# A nanobody against a Mesorhizobium response regulator

A helical leucine, its branched hydrocarbon side chain within reach of several binder loops, marks this site on a response regulator from Mesorhizobium. The binder is a nanobody, numbered sequentially along its chain. All structures and effects on binding are computational estimates, untested by experiment.

Target sequence, possibly one domain of the protein: MGVEKQTVLVLEDEVLISMDVEEALIEAGFHVAALRSCVDAAAFLADHRPDAAVLDVRLTDGDCSAIARHLVDQGVPFVVHTGMISEGQDPVFLLGARVTKPAGATAIVDRVKALLTVA

Starting nanobody: QVQLQESGGGLEQPGGSLRLSCATSGVGVRIYGLGWYRQAPGKQRELVATFMLGGIIEYADFVEGRFTISRDNAKNTVYLQMNGLRPEDTAVYYCHAVVFDLVPDEFLQYWGQGTQVTVSS

Folding the sequences together gives this model.
């Protein structure tokens, strides 16, 4: 009987950042679905429910407010990895734990672990 | 509409304590986030503590275990117990809510008017 790994969706279009976060999460014992666009994330969420997510607010194909809204509807906690949250961004991102760039991958992993720990 | 009414601010000495309260009221909305931000003179508004999705609590790093957020759902009230106060905690403290409103089918945020906390130096 195997230990079930929790799945973390990582939505980040900067390749070096995505690789660092994914590697750190894998080393922490998570299965990672690393995706680079809102379209790909929407397709993933249609068939899967991750245990947590790491989101960038801005991607090449737009912001991820619709993805964050989907996660809220499913009760999936998330980390927002962002340079700066502006007043014009969708308030749904305020429902996630914030890790401000240029924070390293370790900070993101620590935050993901905290979101998945049941007190 | 959501209304947020803060109370409990005041003047305190270093090492002292204050308890902030925020009563919430509103019709036809679901509150998803409820918590506290602060703004010191000349600085940007920053998170202090908040309840998030699923009742998960986030504290800013500077809290360092000194503040505790809590709520009484029967009274629709959120509290911030502030212990070990320092002069750098001097700021206006704002109650903050993230809600979902079906018209216009969007997430919205609301702020209270703020309550002043002053810690003498």
């Amino acid at each position: 009987m195997g230990v079930e790994k929790q799945t973390v969706l990582v939505l980040e279009d900067e390749v070096l950042i995505s690789m660092d976060v994914e590697e750190a999460l894998i080393e922490a014992g998570f299965h990672v679905a690393a995706l680079r666009s809102c379209v790909d994330a929407a397709a993933f969420l249609a068939d899967h429910r991750p245990d947590a997510a790491v989101l960038d607010v801005r991607l090449t194909d737009g912001d991820c407010s619709a993805i964050a809204r989907h996660l809220v509807d499913q009760g999936v906690p998330f980390v927002v990895h962002t340079g700066m949250i502006s007043e014009g961004q969708d308030p749904v991102f305020l429902l996630g734990a914030r890790v401000t760039k240029p924070a390293g991958a370790t900070a993101i992993v620590d935050r993901v672990k905290a979101l998945l720990t049941v007190a | 509409q959501v209304q947020l009414q803060e109370s409990g601010g005041g003047l305190e000495q270093p090492g002292g304590s204050l308890r902030l309260s925020c009563a919430t009221s509103g019709v036809g909305v679901r509150i998803y986030g409820l918590g506290w931000y602060r703004q010191a003179p000349g600085k940007q508004r920053e998170l202090v503590a908040t309840f998030m999705l699923g009742g998960i609590i986030e504290y800013a790093d500077f809290v360092e275990g000194r503040f505790t957020i809590s709520r009484d759902n029967a009274k629709n009230t959120v509290y911030l117990q502030m212990n070990g106060l320092r002069p750098e905690d001097t700021a206006v403290y704002y109650c903050h809510a993230v809600v979902f409103d079906l018209v216009p089918d969007e997430f919205l945020q609301y702020w209270g008017q703020g309550t002043q906390v002053t810690v003498s130096s």

That leucine is the target's Leu95. Every change is made in the nanobody, and each round is compared with the reference, the best design so far.

## Around the target's Arg69 and Leu95

What does D105G + L108D do in CDR3? Predicted binding is essentially unchanged. Asp105 makes a salt bridge and a backbone hydrogen bond with the target's Arg69, whereas glycine only grazes it. Position 108 stays at the fringe of the target's Pro91, and the binder's Glu58 loses its hydrogen bond to the target's Arg98 backbone. These polar links appear dispensable, and the starting design remains the reference.

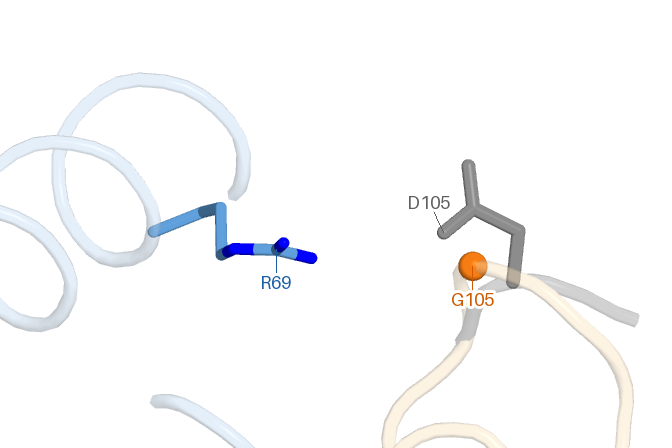
D105G beside the target's Arg69, with the old side chain gray, the new one orange and target residues blue. Only one of the repeated predictions is pictured each time, with dashes for its possible hydrogen bonds; a bond that most other predictions lack is treated as absent in the text.

How does Y32R + I56Y fare? Predicted binding stays level, so neither change is kept. In CDR1, arginine retains Tyr32's contact with the target's Leu95 but gives up Val72. In CDR2, tyrosine extends Ile56's contact with the target's Leu115 to Ala97 and Ala114. That gain may offset losses, which include the Glu58 hydrogen bond, the Asp105 salt bridge and Phe100's packing on the target's Arg69.

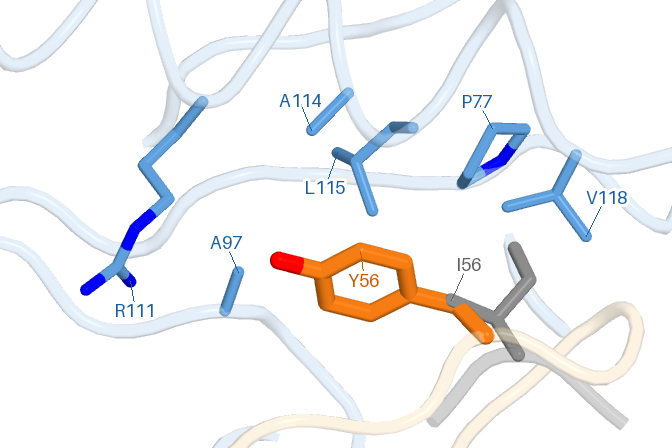
I56Y with the target's Ala97, Ala114 and Leu115.

What happens with Y32V + E58W? The pair is predicted to impair binding severely and is discarded. In the reference, Tyr32 covers the target's Val72 and Leu95, while Glu58 rests on Ala97 and bonds to the Arg98 backbone. The variant cannot be placed reliably, so its contacts are unknown. Valine may be too short or tryptophan too bulky.

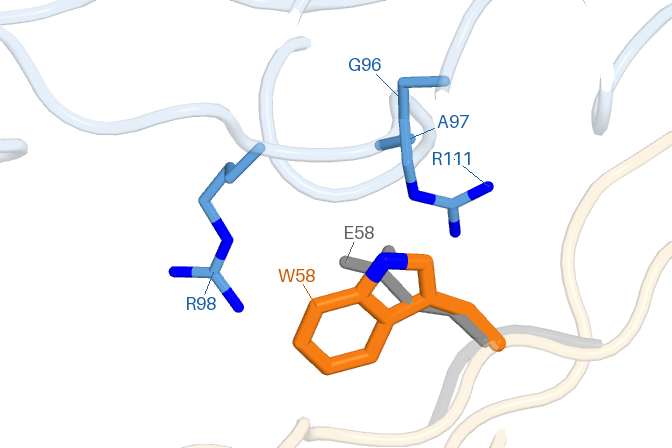
E58W, overlaid on the reference's pose, with the target's Gly96, Ala97, Arg98 and Arg111.

What about Y32K alone? Predicted binding holds steady, and the reference stands. Lysine loses the target's Val72 but still lies against Leu95, probably through its hydrocarbon stem. An aromatic ring seems unnecessary here.

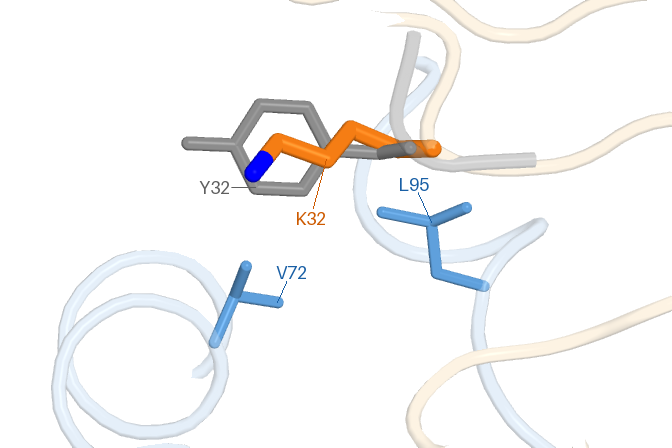
Y32K with the target's Val72 and Leu95.

## CDR3 and its neighboring loops

Does G55D + F100L matter? It is predicted to improve binding and becomes the reference. Position 55 in CDR2 has no lasting target contact as either residue, and Leu100 in CDR3 gives up the phenylalanine's packing on the target's Arg69. The contacts do not explain the gain, and neither change can be credited alone.

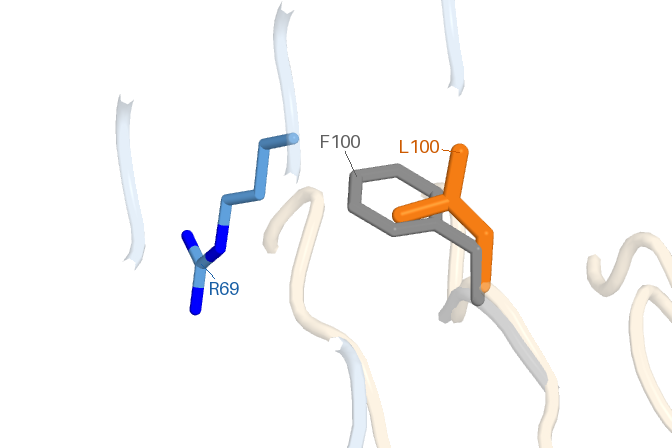
F100L near the target's Arg69.

What follows from L53K + F107Y? Predicted binding is weaker, so the pair is dropped. In CDR2, Leu53 packs against the target's Val72 and Gly75, whereas lysine offers a hydrogen bond to the Val72 backbone instead. In CDR3, tyrosine preserves Phe107's contacts with the target's Arg69, Val92 and Leu95 and adds Pro91. Trading nonpolar packing for a charged group at 53 is the likelier cost.

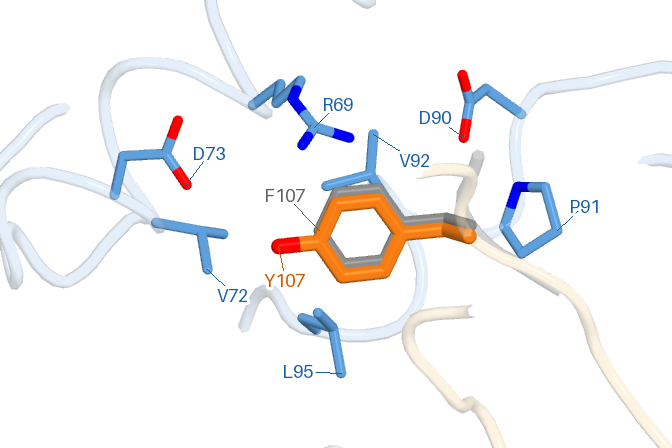
F107Y with the target's Arg69, Pro91, Val92 and Leu95.

How does the design respond to Y32N + I56V? These changes are predicted to impair binding and are set aside. Asn32 retains the target's Leu95 but not Val72. Val56 loses Ile56's packing on the target's Pro77 and only brushes Leu115, while the binder's Leu53 leaves Gly75. Since Lys32 also gives up Val72 without penalty, the shorter side chain at 56 is suspect, although asparagine's small polar group may contribute.

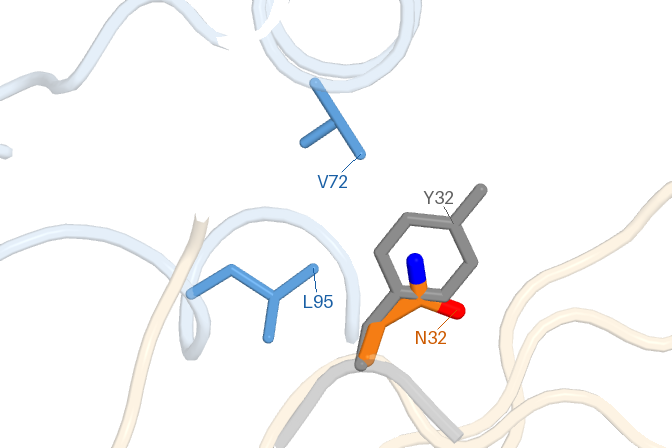
Y32N with the target's Val72 and Leu95.

What does L108K bring? There is no appreciable shift in predicted binding, and leucine stays. Both side chains merely skim the target's Pro91, so the added charge probably remains in solvent.

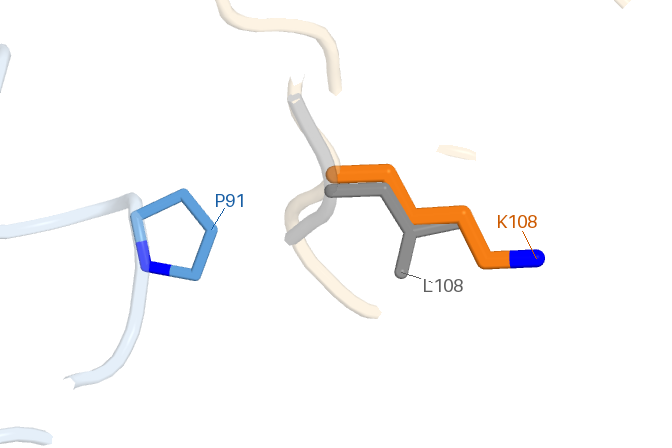
L108K beside the target's Pro91.

Where does D105S + F107L lead? It leads to weaker predicted binding, and the reference is retained. Serine hydrogen-bonds to the target's Arg69, which Asp105 only grazes in this reference. Leu107 keeps the target's Arg69 and Val92 but, unlike phenylalanine, misses Leu95. The binder's Leu53 and Val98 also lose their packing on Gly75 and Pro91, respectively. The new bond apparently cannot compensate for the lost nonpolar contact.

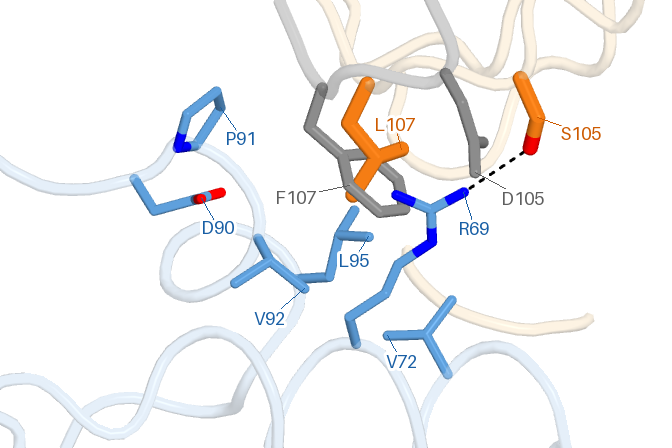
F107L + D105S with the target's Arg69, Val92 and Leu95.

Does D105N make a difference? Predicted binding is about the same, so aspartate remains. Its faint contact with the target's Arg69 disappears with neutral asparagine, again suggesting that the charge contributes little.

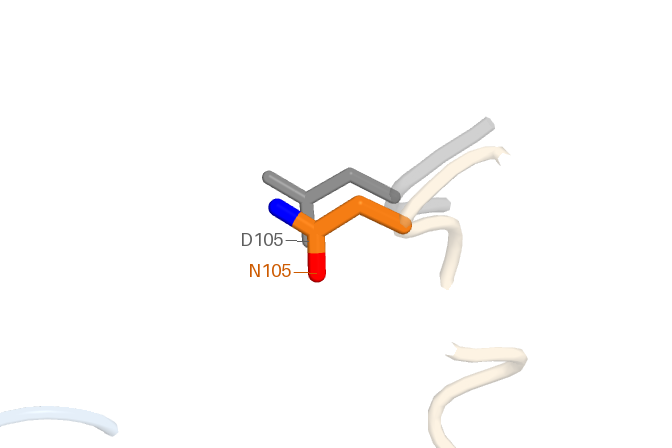
D105N, with no target residue near enough to be drawn.

What comes of Y32F + F107V? The combination is predicted to impair binding and is not adopted. Phe32 covers the target's Val72 and Leu95 just as tyrosine does. Val107 sits on the target's Pro91 and Val92 but loses Arg69 and Leu95. The binder's Met52 and Glu58 also stop packing on Gly96 and Ala97, respectively. Both smaller residues tried at 107 fail to reach Leu95, a plausible shared cause, though neither is tested alone.

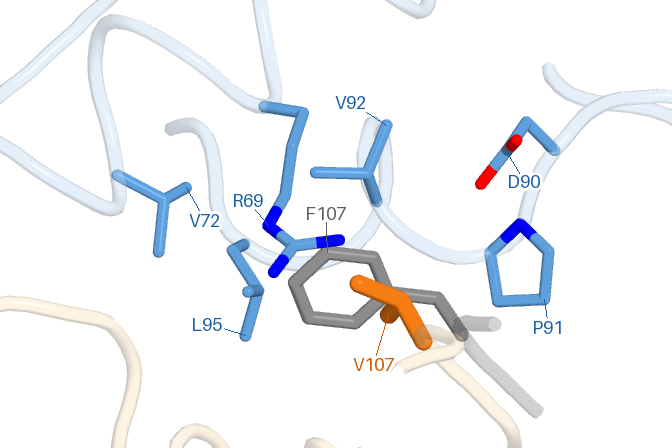
F107V with the target's Arg69, Pro91, Val92 and Leu95.

## CDR2 and the edge of CDR3

What is the effect of L53F? Predicted binding is comparable, and leucine is retained. Phenylalanine keeps the target's Val72 and Gly75 and also reaches Val76, Phe78 and Leu95. There is room for a ring, but the wider contact brings no evident benefit.

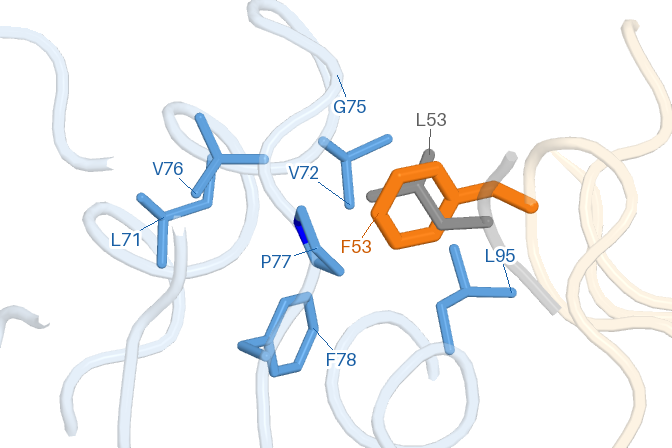
L53F with the target's Val72, Gly75, Val76, Phe78 and Leu95.

And M52L, next door? Predicted binding is stronger, making this the new reference. Like methionine, leucine lies across the target's Leu95, Gly96 and Ala97. The neighboring Leu53 leaves the target's Gly75 and gains a backbone-to-backbone hydrogen bond with Leu95. The branched, less flexible side chain may seat CDR2 more snugly.

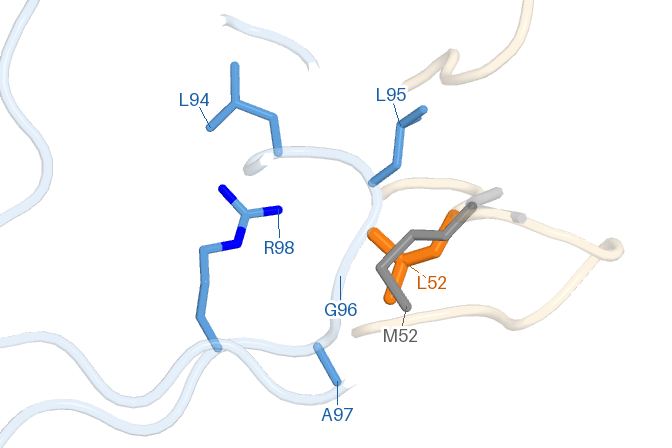
M52L with the target's Leu95, Gly96 and Ala97.

What does V29I + L108K do? It leaves predicted binding much as it is, and neither change carries forward. Position 29 in CDR1 has no persistent target contact before or after, and 108 still skims the target's Pro91. The binder's Leu53 regains Gly75 to no visible advantage.

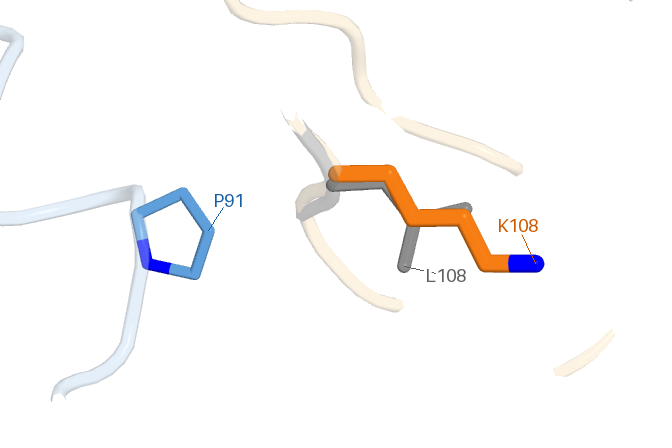
L108K next to the target's Pro91.

How about D105T + L108Q? Predicted binding is again similar, and the reference holds. In this reference Asp105 has its salt bridge and backbone hydrogen bond with the target's Arg69, and threonine keeps neither. Gln108 stays marginal to the target's Pro91, like leucine. Leu53's backbone bond to the target's Leu95 also goes, so that bond alone probably does not explain the benefit of Leu52.

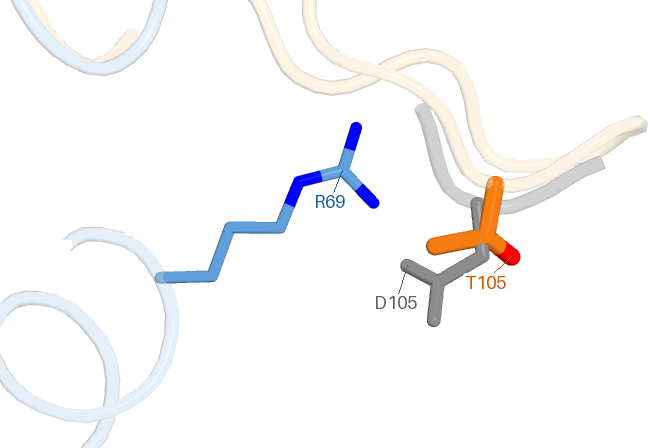
D105T near the target's Arg69.

What results from L52Y + L53F? The pair makes little difference to predicted binding and is not kept. Tyr52 preserves leucine's packing and adds a hydrogen bond to the target's Gly96 backbone. Phe53 spreads from the target's Val72 onto Gly75, Val76, Phe78 and Leu95, but loses the backbone bond to Leu95. The binder's Asp61 gains a salt bridge with Arg111, and its Gln109 packs on Leu94. Meanwhile, Ile56 leaves the target's Leu115 and Asp105 loses its backbone bond to Arg69. Gains and losses may cancel.

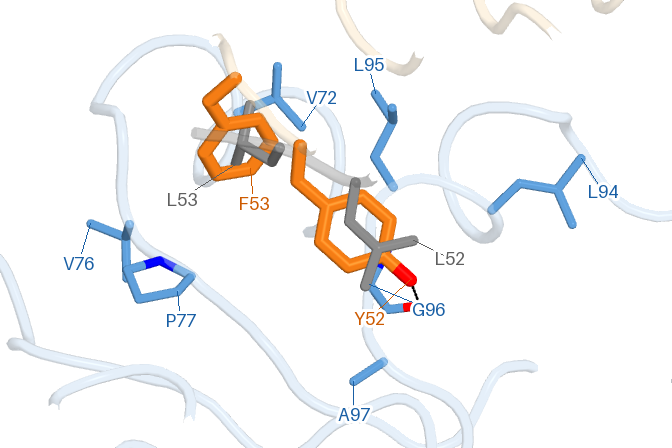
L52Y + L53F with the target's Val72, Val76, Leu95, Gly96 and Ala97.

## The CDR3 and CDR2 faces beside Leu95

How does P104L + L108K turn out? It is predicted to improve binding and takes over as the reference. Neither proline nor leucine at 104 makes steady target contact, and 108 remains at the margin of the target's Pro91, so contacts offer no explanation. L108K is neutral in earlier designs, hinting that removing proline's backbone constraint helps CDR3, but P104L is never tested alone.

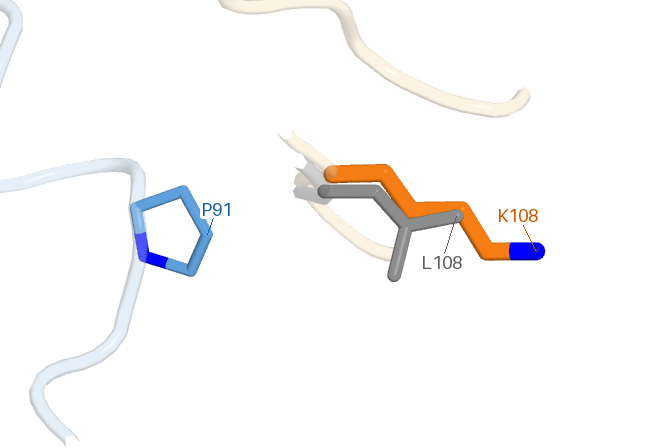
L108K alongside the target's Pro91.

What does F107Y do by itself? Predicted binding barely moves, and phenylalanine stays. Tyrosine loses the target's Val72 but retains Arg69, Pro91, Val92 and Leu95. Either ring appears to fit, which supports blaming lysine for the earlier L53K + F107Y result.

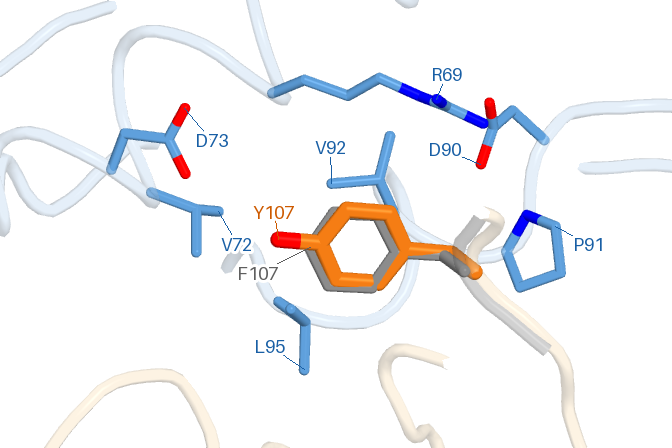
F107Y with the target's Arg69, Val72, Pro91, Val92 and Leu95.

What happens with L52G? Predicted binding is weaker, so leucine remains. Its packing across the target's Leu95, Gly96 and Ala97 shrinks to a faint touch on Leu95, although the binder's Leu53 picks up Phe78. Methionine, leucine and tyrosine all cover this stretch, while glycine probably leaves a gap and may loosen the loop.

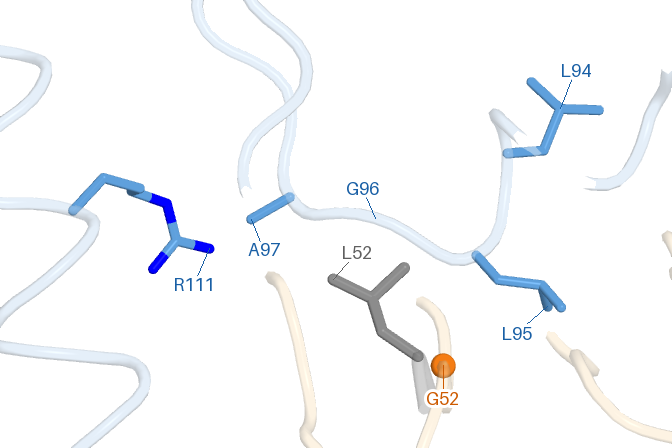
L52G with the target's Leu95, Gly96 and Ala97.

## What this target wants

The best design overall carries M52L + G55D + F100L + P104L + L108K. Its predicted binding is much stronger than that of the starting nanobody, and its modeled interface is moderately confident.

Final nanobody: QVQLQESGGGLEQPGGSLRLSCATSGVGVRIYGLGWYRQAPGKQRELVATFLLGDIIEYADFVEGRFTISRDNAKNTVYLQMNGLRPEDTAVYYCHAVVLDLVLDEFKQYWGQGTQVTVSS

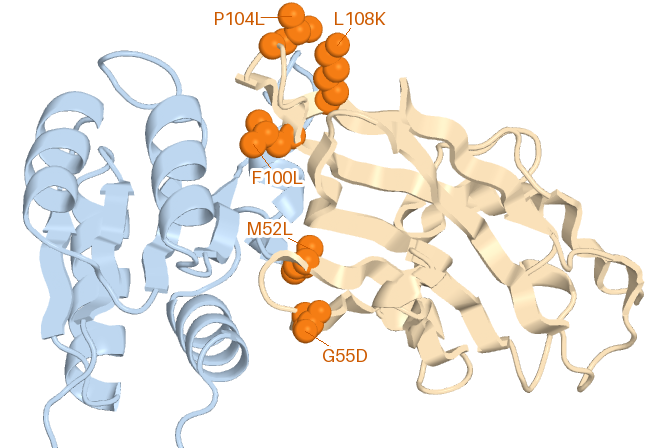
The final complex, with the target pale blue, the binder pale orange and side chains that differ from the start as orange spheres.

The predictions favor nonpolar cover around the target's Leu95. At binder position 52 they favor a substantial side chain across Leu95, Gly96 and Ala97, with leucine ahead of methionine. Position 107 appears to need an aromatic ring spanning the target's Arg69, Pro91, Val92 and Leu95. Position 53 suits leucine or phenylalanine against Val72, and 32 accepts tyrosine or a long lysine against Leu95. The binder's Ile56 meets Leu115, while its unvaried Val98 and Gln109 cover the Pro91 side.

Binder positions 105 and 108 tolerate varied chemistry, and extra polar bonds or wider contact do not reliably strengthen predicted binding. Asp55, Leu100, Leu104 and Lys108 are favored as the pairs in which they arrive, for reasons the contacts leave open.

The predictions argue against glycine at 52 and strongly against Y32V + E58W. On evidence from paired changes only, they also discourage lysine at 53, smaller aliphatic residues at 107, and shortening 32 and 56 together.